Student: Which surface of the phage tail protein from Alcaligenaceae does this 68-residue minibinder cover? These are the two chains at the outset.
Target: MKTVYQTDADGLYLYEAQANELPFSPGRFNIPFGAHSEAPPEKRPGMVARLAGSQWVMVEDHRKTPLWDVETGQVYAVGTSVNVNGTDLAYPGWGPLPSWLTSTKPEASSTEPVDGAANA
Starting binder: SEKEKRKIFYSLIDELYKLAEIIRPKVPKKYRLAMIHINAIKAGGNIKQIDILKELKVKLKKIIKENQ

Backbone model:
């Protein structure tokens, strides 16, 4: 048995798992797709290890961070395509926030009720 | 391409099962080890392990030849 470190489709670290030694290939192990034999770096708040080729890189982890579109003030769902100045962009949920997203809830774009008929 | 490598991967898996069945009546212990080996790689689905499958194919063909 050999310890391996599983990643998701984007290469983000998920969990530790075990790989079996292969009967006709002594000293070699069945490494599942997306798994890596070296441990990720130590956990850091707000960060996740990402497997980039054969090496771990620590990236910002915003997959569970509430995000807002800075222009519209609307809640942003990770991976959604939005048009920003004529270009379709999407944020994958990891890495630095682009300038068109914020993790700070914008104040509602509130228009004070206009009571023009009764109180004007 | 990744799609082409995936096709090769599963084609090799199918071929290896056929080779394993050929050795089963004469070398059943090696058959069981081959099945463990093939099943482990198939379950993992890691197309980077095509080289391991190709090496196993050579080994199974040698076993078949040695037991003709």
């Amino acid at each position: 048995m050999k310890t391996v470190y599983q990643t998701d489709a984007d290469g983000l670290y998920l969990y530790e798992a075990q790989a079996n030694e292969l009967p006709f290939s002594p000293g070699r192990f069945n490494i599942p797709f997306g798994a890596h034999s070296e441990a990720p770096p130590e956990k850091r708040p707000g960060m996740v290890a990402r497997l980039a080729g054969s090496q771990w890189v620590m990236v910002e982890d915003h997959r569970k961070t509430p995000l807002w579109d800075v222009e519209t003030g609307q809640v942003y769902a990770v991976g959604t395509s939005v048009n920003v100045n004529g270009t379709d962009l999407a944020y994958p949920g990891w890495g630095p926030l682009p300038s068109w997203l914020t993790s700070t809830k914008p104040e509602a774009s509130s228009t004070e009720p206009v009571d023009g008929a009764a109180n004007a | 391409s990744e799609k082409e490598k995936r096709k090769i991967f599963y084609s090799l898996i199918d071929e290896l099962y056929k080779l394993a069945e050929i050795i089963r009546p004469k070398v059943p212990k090696k058959y069981r080890l081959a099945m463990i080996h093939i099943n482990a790689i198939k379950a993992g689905g890691n197309i980077k392990q095509i080289d391991i499958l190709k090496e196993l194919k050579v080994k199974l063909k040698k076993i078949i030849k040695e037991n003709q």

Tutor: It covers a run of loops on the target, from Leu22 to His36. One end is greasy, with Leu22, Pro23 and Phe24. Arg28 adds a positive charge, and the stretch from Phe29 to Ala35 offers backbone groups for hydrogen bonds. The binder meets this surface with its second and third helices and the loop between them. Its Leu33, Ile36, Ile41, Leu56 and Ile63 cover the greasy end, Asp51 and Glu55 form salt bridges with Arg28, and Asn46 bonds to the backbone of Ile31. Structures and outcomes here are all computed, not measured, and real binding may differ.

Student: Round 1 changes His37 to Asp, in the middle of helix 2. In the starting design, His37 touches the target's Leu22, Pro23 and Phe24, and its side chain bonds to the backbone of Phe24. What happens?

Tutor: A predicted gain, so Asp37 enters the reference. Asp37 keeps the bond to Phe24's backbone and adds bonds to Ser25, both backbone and side chain, while giving up contact with Pro23. A likely reason is that a small, charged acceptor suits this polar corner better than a bulkier ring.

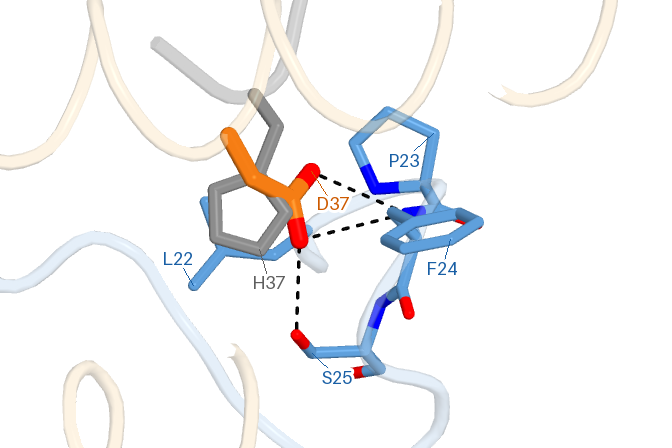
His37 to Asp, with the old side chain in gray, the new one in orange and the target's Leu22, Pro23, Phe24 and Ser25 in blue. These views use one predicted model apiece and draw its polar contacts as dashes; the discussion ignores those that don't recur across predictions.

Student: Round 2 makes three substitutions: Asn46 to Glu in the loop, and Leu56 to Phe and Lys59 to Phe on helix 3. How does that compare with the reference?

Tutor: It is a large predicted loss, and the reference stays put. In the reference, Asn46 bonds to the backbone of Ile31 and touches Pro32 and Phe33, Leu56 lies against Phe24, and Lys59 both touches Phe24 and bonds to its backbone. With the three changes, the model finds no placement it trusts, so no new contacts can be read. Phe cannot replace the side-chain hydrogen bond of Lys59, which may contribute, but the three effects cannot be separated.

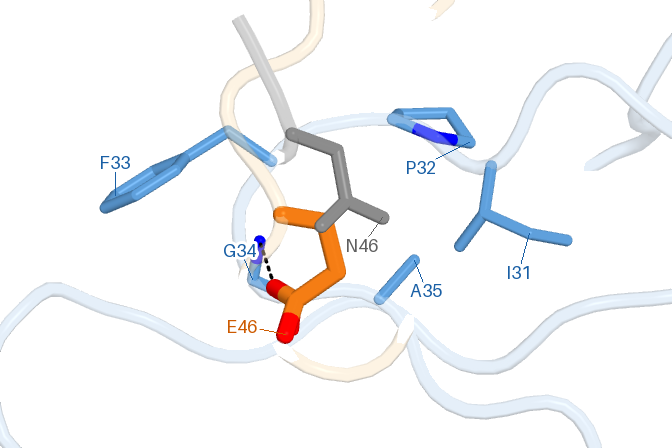
Asn46 to Glu, near the target's Ile31, Pro32, Phe33, Gly34 and Ala35.

Student: Round 3 stays on helix 3, with Glu55 to Leu and Lys59 to Tyr. What is the result?

Tutor: Another large predicted loss; nothing is carried forward. Glu55 holds a salt bridge with the target's Arg28, and Lys59 serves Phe24 as before. The variant has no reliable pose. Leu carries no charge to pair with Arg28, which probably hurts, though the Tyr could be equally to blame.

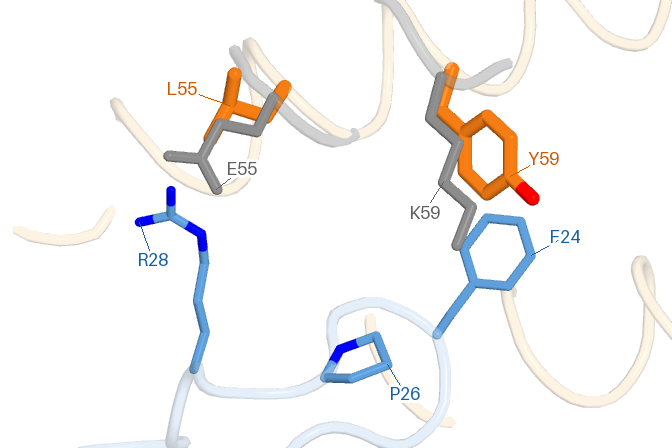
Glu55 to Leu and Lys59 to Tyr, near the target's Phe24, Pro26 and Arg28.

Student: In round 4, Asp37 becomes His and Gly44, near the end of helix 2, becomes Ser. Gly44 pairs backbone to backbone with the target's Phe33. Does the reference change?

Tutor: No, this is a large predicted loss. His37 still touches Leu22, Pro23, Phe24 and Ser25, but the hydrogen bonds made by Asp37 are gone. Ser44 loses the pairing with Phe33 and bonds to Asn30 instead. The lost polar contacts at position 37 are a plausible cause, in keeping with round 1, but the Ser may share the blame.

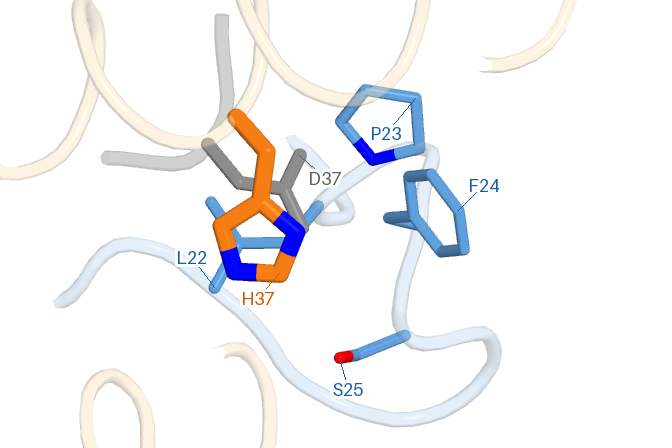
Asp37 to His, near the target's Leu22, Pro23, Phe24 and Ser25.

Student: Round 5 puts Lys at two positions: Leu33 to Lys on helix 2 and Ile52 to Lys on helix 3. How does it fare?

Tutor: Badly, with a large predicted loss, so both original residues remain. Leu33 rests on Phe24, while Ile52 sits against Leu22 and Arg28. Once both are Lys, the interface is no longer modelled with confidence. The inference is that charge is costly at a greasy contact, and at position 52 it would also meet the like charge of Arg28.

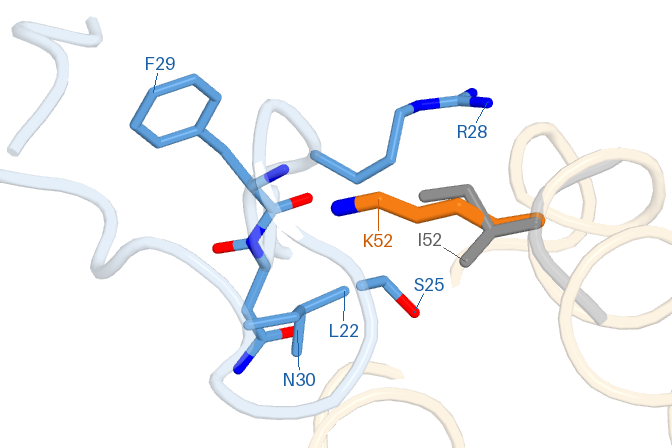
Ile52 to Lys, laid onto the earlier design's pose, near the target's Leu22, Ser25, Arg28, Phe29 and Asn30.

Student: Round 6 tries Ala34 to Glu on helix 2 and Asp51 to Glu on helix 3. The second keeps the charge. What do the predictions say?

Tutor: They give a large predicted loss, and the reference is unchanged. Ala34 is a small residue against Phe24, and Asp51 forms a salt bridge with Arg28. The pair of changes leaves no dependable pose. A long, charged Glu is probably a poor neighbor for Phe24, but the round does not show which substitution does the damage.

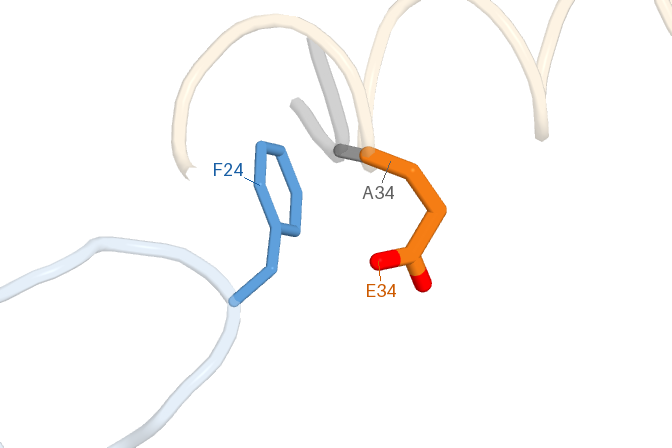
Ala34 to Glu, near the target's Phe24.

Student: Round 7 combines Gly44 to Ala with Gln49 to Asn, at the start of helix 3. Gln49 bonds to the backbone of Phe29 and touches Ile31. Where does this land?

Tutor: It brings a predicted gain, and both substitutions join the reference. Ala44 gives up the backbone pairing with Phe33 and only brushes the loop from Asn30 to Phe33. Asn49 bonds to Asn30 and to the backbone of Ile31, still touching Ile31. Nearby, the backbone of Ala40 now bonds to Asn30, and Asn46 shifts to bond with the backbone of Ala35. The shorter amide at 49 may suit this polar loop, but the gain belongs to the pair.

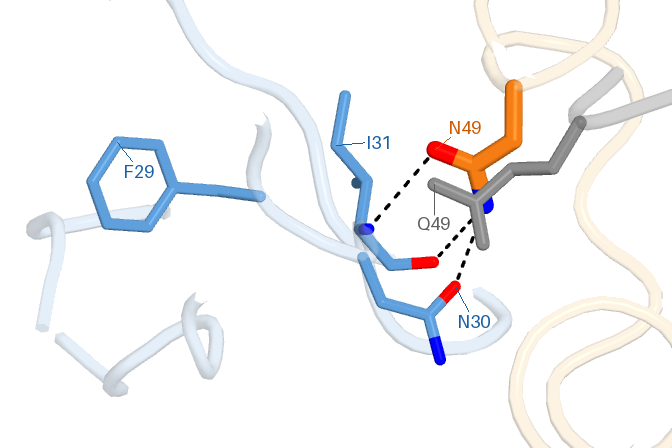
Gln49 to Asn, near the target's Phe29, Asn30 and Ile31.

Student: Round 8 has three substitutions on helix 2: Lys30 to Arg, Ala40 to Tyr and Ala44 to Pro. What comes of them?

Tutor: A large predicted loss, with none of them kept. Lys30 lies along Phe24, the backbone of Ala40 bonds to Asn30, and Ala44 lightly meets the loop beyond it. All of that is lost from view, as the model cannot settle on a pose. Size is one likely problem, since Tyr is far larger than the Ala it replaces beside Asn30, but Pro can also disturb a helix.

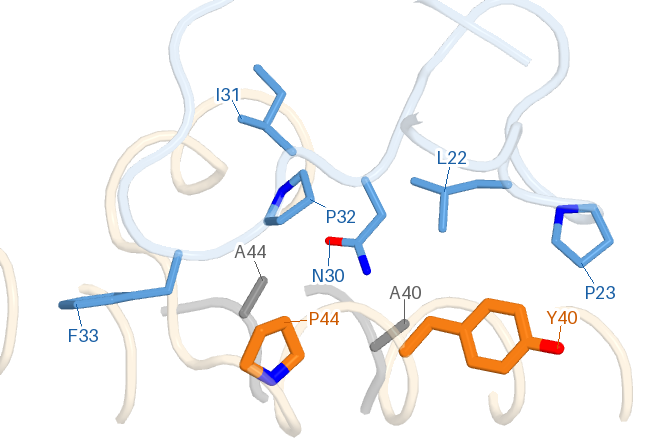
Ala40 to Tyr and Ala44 to Pro, near the target's Leu22, Pro23, Asn30, Ile31, Pro32 and Phe33.

Student: Round 9 swaps in two acids: Asn39 to Asp on helix 2 and Lys48 to Asp at the start of helix 3. Asn39 has no steady contact with the target. Is there an effect?

Tutor: Essentially no predicted change, so the reference keeps Asn39 and Lys48. Asp39 also stays clear of the target. Lys48 bonds to His36 and to the backbone of Ala35; Asp48 keeps only the His36 bond. Contact between Ile63 and Phe24 also drops out. Asp can still form a polar contact with His36, which may be why the swap is tolerated.

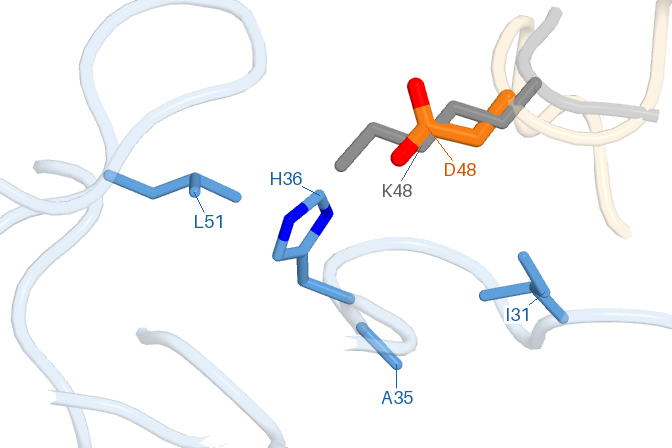
Lys48 to Asp, near the target's Ile31, Ala35, His36 and Leu51.

Student: Round 10 tries Leu33 to Trp, Lys48 to Val and Asn49 to Ser together. Does this move the reference?

Tutor: It does not; the prediction is level with the reference. Trp33 reaches Pro23 as well as Phe24. Val48 trades its hydrogen bonds for contact with Ile31, and Ser49 merely grazes Asn30 and Ile31. Greasy contact gained may offset polar contact lost, though the combination hides each share.

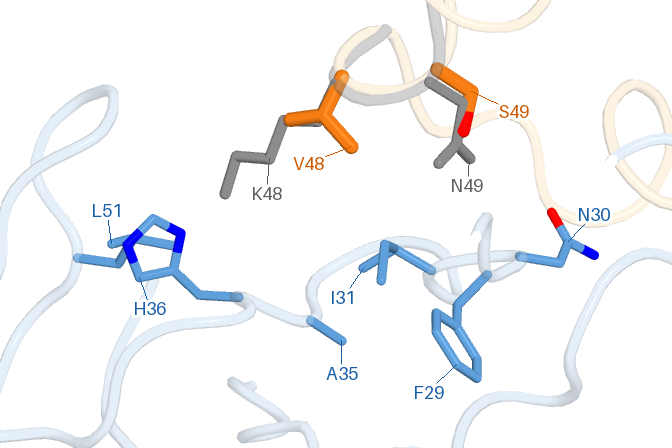
Lys48 to Val and Asn49 to Ser, near the target's Phe29, Asn30, Ile31, Ala35, His36 and Leu51.

Student: Round 11 is a single substitution, Asp37 to Gln. What does it do?

Tutor: It causes a large predicted loss, and here the substitution stands alone. Yet Gln37 keeps the hydrogen bonds to Phe24 and Ser25 and even touches Pro23. What disappears lies elsewhere: the bonds from Asn46 and Lys48 to Ala35, and from Lys48 to His36. The local contacts do not explain the size of the drop. Gln is longer than Asp and uncharged, and either difference could matter.

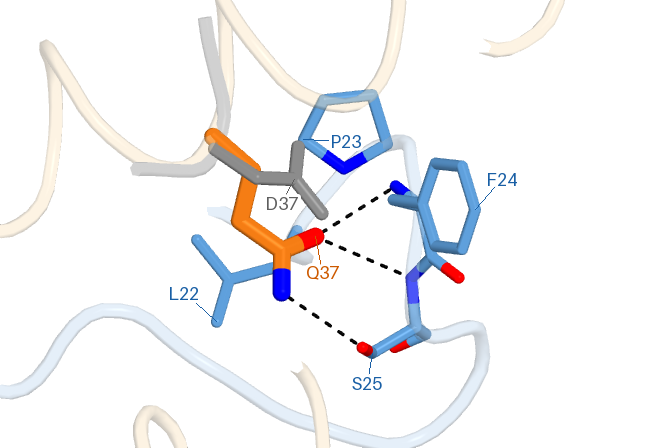
Asp37 to Gln, near the target's Leu22, Pro23, Phe24 and Ser25.

Student: Round 12 replaces three polar residues: Asn46 to Val, Asn49 to Val and Glu55 to Trp. What is the outcome?

Tutor: A large predicted loss, so all three polar residues stay. In the reference, Asn46 bonds to the backbones of Pro32 and Ala35, Asn49 to Asn30 and the backbone of Ile31, and Glu55 pairs with Arg28. The variant has no convincing pose. Neither Val nor Trp can replace those amide bonds or that charge, a reasonable explanation for the set as a whole.

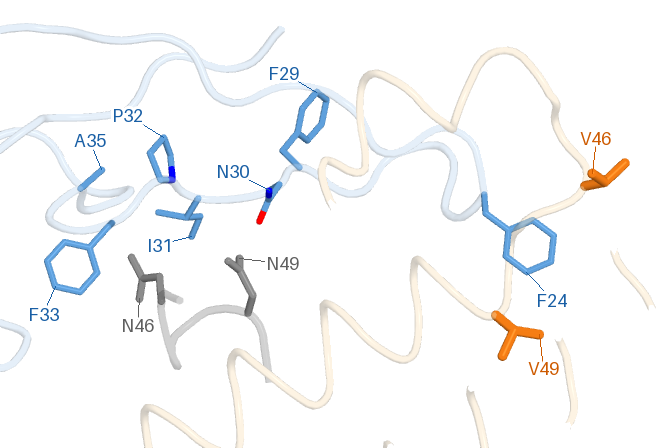
Asn46 to Val and Asn49 to Val, laid onto the earlier design's pose, near the target's Asn30, Ile31, Pro32, Phe33 and Ala35.

Student: Round 13 takes Asp37 to Glu, keeping the charge, along with Lys48 to Asp. How does that rank?

Tutor: Far below the reference, a large predicted loss. Glu37 preserves the bonds to Phe24 and Ser25 and adds contact with Pro23, whereas Asp48 has no steady contact this time. Asn46 also swings back toward Ile31, Pro32 and Phe33. Since Lys48 to Asp is harmless alongside Asp39 in round 9, the longer Glu is the likelier problem, but the pairing leaves room for doubt.

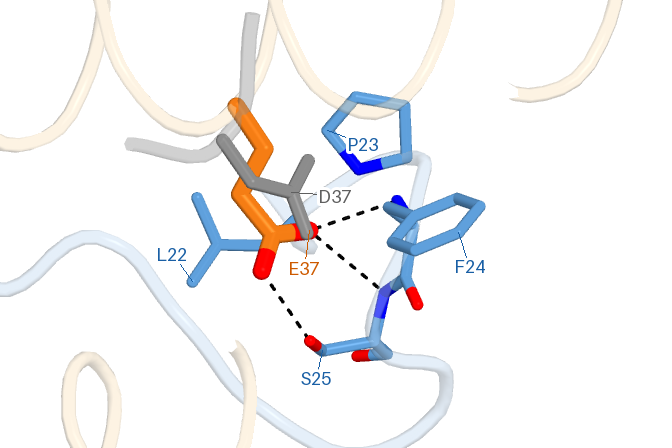
Asp37 to Glu, near the target's Leu22, Pro23, Phe24 and Ser25.

Student: Round 14 changes only Arg24 to Lys, on helix 1. Does it matter?

Tutor: Not noticeably: the prediction is flat, and Arg24 stays. Neither residue has a steady contact with the target, and both are positively charged, so a neutral result is unsurprising.

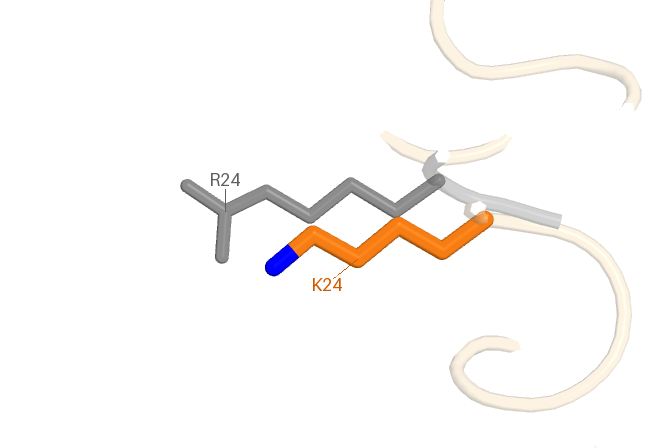
Arg24 to Lys, with no target residue close enough to be drawn.

Student: Round 15 joins Lys26 to Gly on helix 1 with Asp37 to Glu and Ala44 to Asn on helix 2. What follows?

Tutor: A large predicted loss follows, and the reference holds. Position 26 makes no steady target contact before or after. Glu37 again keeps its hydrogen bonds, and Asn44 gains one to Asn30, so the contacts alone do not account for the fall. The extra length of Glu is again a suspect, but Gly can loosen a helix, and no single change can be blamed.

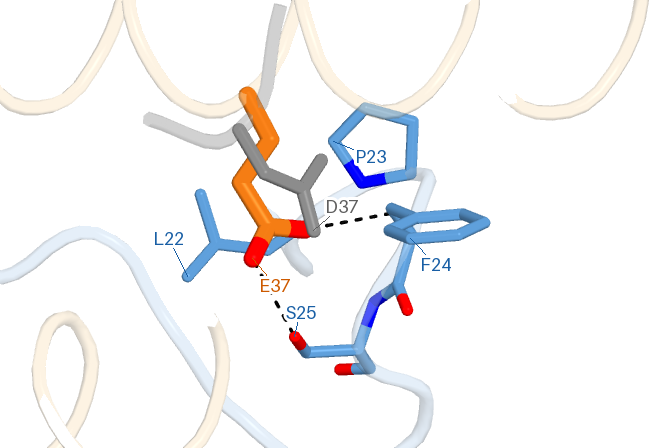
Asp37 to Glu, in the round 15 variant, near the target's Leu22, Pro23, Phe24 and Ser25.

Student: Round 16 offers Asn46 to Pro, Glu55 to Asp and Leu56 to Lys. Does any of it carry forward?

Tutor: None does; this is a large predicted loss. Asn46 supplies side-chain bonds to the loop, Glu55 reaches Arg28, and Leu56 covers Phe24. The model loses confidence in the whole arrangement. Pro has no side-chain amide to replace that of Asn, and Lys puts charge against Phe24, so either may contribute.

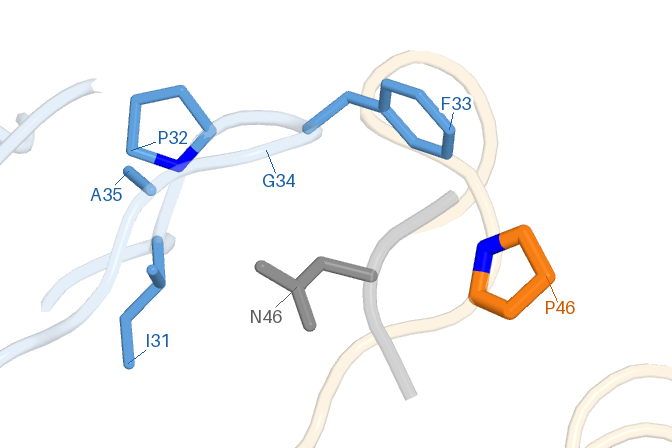
Asn46 to Pro, laid onto the earlier design's pose, near the target's Ile31, Pro32, Phe33, Gly34 and Ala35.

Student: Round 17 substitutes Ile41 to Asn on helix 2, with Lys48 to Arg and Ile52 to His on helix 3. What is predicted?

Tutor: A large loss is predicted, leaving the reference as it was. Ile41 and Ile52 both rest on Leu22, and Ile52 also meets Arg28. No trustworthy pose remains after the changes. Putting polar side chains in place of two greasy ones beside Leu22 probably weakens that patch, though Arg48 is not cleared.

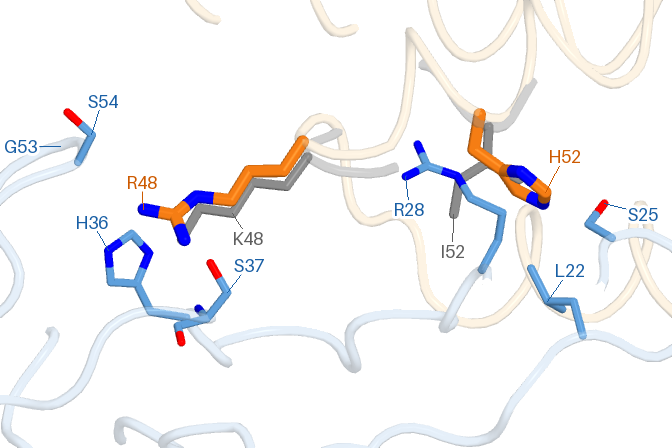
Lys48 to Arg and Ile52 to His, laid onto the earlier design's pose, near the target's Leu22, Arg28 and His36.

Student: Round 18 takes Asn39 to Asp and Lys48 to Asp again, now with Lys5 to Glu on helix 1. How does this trio compare?

Tutor: It yields a predicted gain, and all three substitutions enter the reference. Positions 5 and 39 have no steady contact with the target, and Asp48 keeps the bond to His36 while losing the one to Ala35's backbone. Round 9 tests the same two Asp changes against the same reference and finds no real change, so Lys5 to Glu appears to make the difference in this setting. The contacts do not show why; an effect of charge away from the interface is possible.

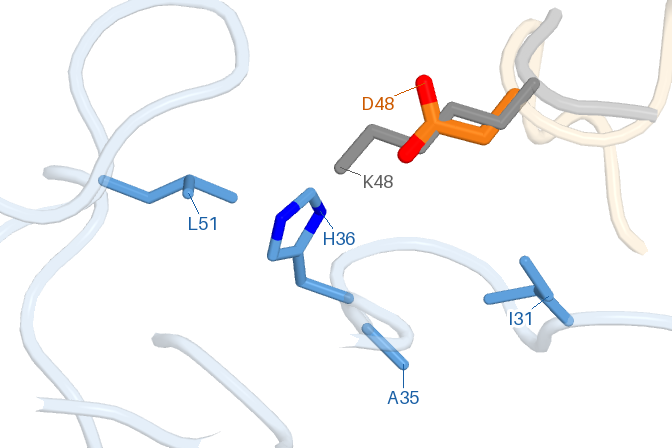
Lys48 to Asp, in the round 18 variant, near the target's Ile31, Ala35, His36 and Leu51.

Student: Which design is the best overall, and how does it compare with the start?

Tutor: The round 18 design is the best, with a large predicted gain over the start. It carries Lys5 to Glu, His37 to Asp, Asn39 to Asp, Gly44 to Ala, Lys48 to Asp and Gln49 to Asn, and its modelled interface is confident.
Final binder: SEKEERKIFYSLIDELYKLAEIIRPKVPKKYRLAMIDIDAIKAAGNIDNIDILKELKVKLKKIIKENQ

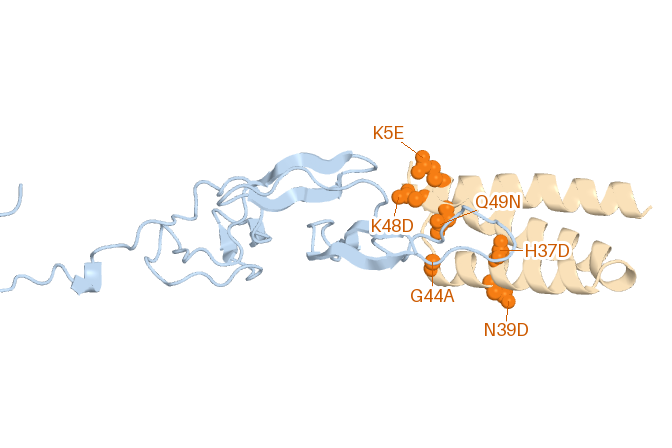
The whole final complex, with the target in pale blue, the binder in pale orange and the side chains that differ from the start as orange spheres.

Student: What, then, does this target want from a binder?

Tutor: The predictions favor a greasy patch around the target's Leu22, Pro23 and Phe24, ringed by well-placed polar groups. On the binder, Leu33, Ile36, Ile41, Ile52, Leu56 and Ile63 supply the patch, with small Ala34 fitting against Phe24. Polar or charged replacements at 33, 34, 41, 52 and 56 appear only in losing rounds, always in company, so avoiding them is sensible rather than proven. Trp33 is tolerated within its combination.

Position 37 gives the clearest lesson: it favors Asp. His is worse in the direct comparison of round 1, Gln is much worse alone, and Glu falls short in both of its combinations. Holding the same hydrogen bonds is evidently not enough.

Glu55 is worth keeping opposite Arg28, and Lys59 beside Phe24, since every replacement tried at either sits in a losing combination. The loop from Asn30 to Ala35 favors side chains that can hydrogen-bond: Asn46, whose replacements all come in losing sets, and Asn49, though Ser49 is tolerated in one mix. Ala44 arrives with a gain, while Ser, Pro and Asn there accompany losses. Position 48 is more forgiving, accepting Asp or Val in some combinations.

Finally, residues away from the interface deserve attention too: Lys5 to Glu seems to help without touching the target, for reasons the contacts leave open.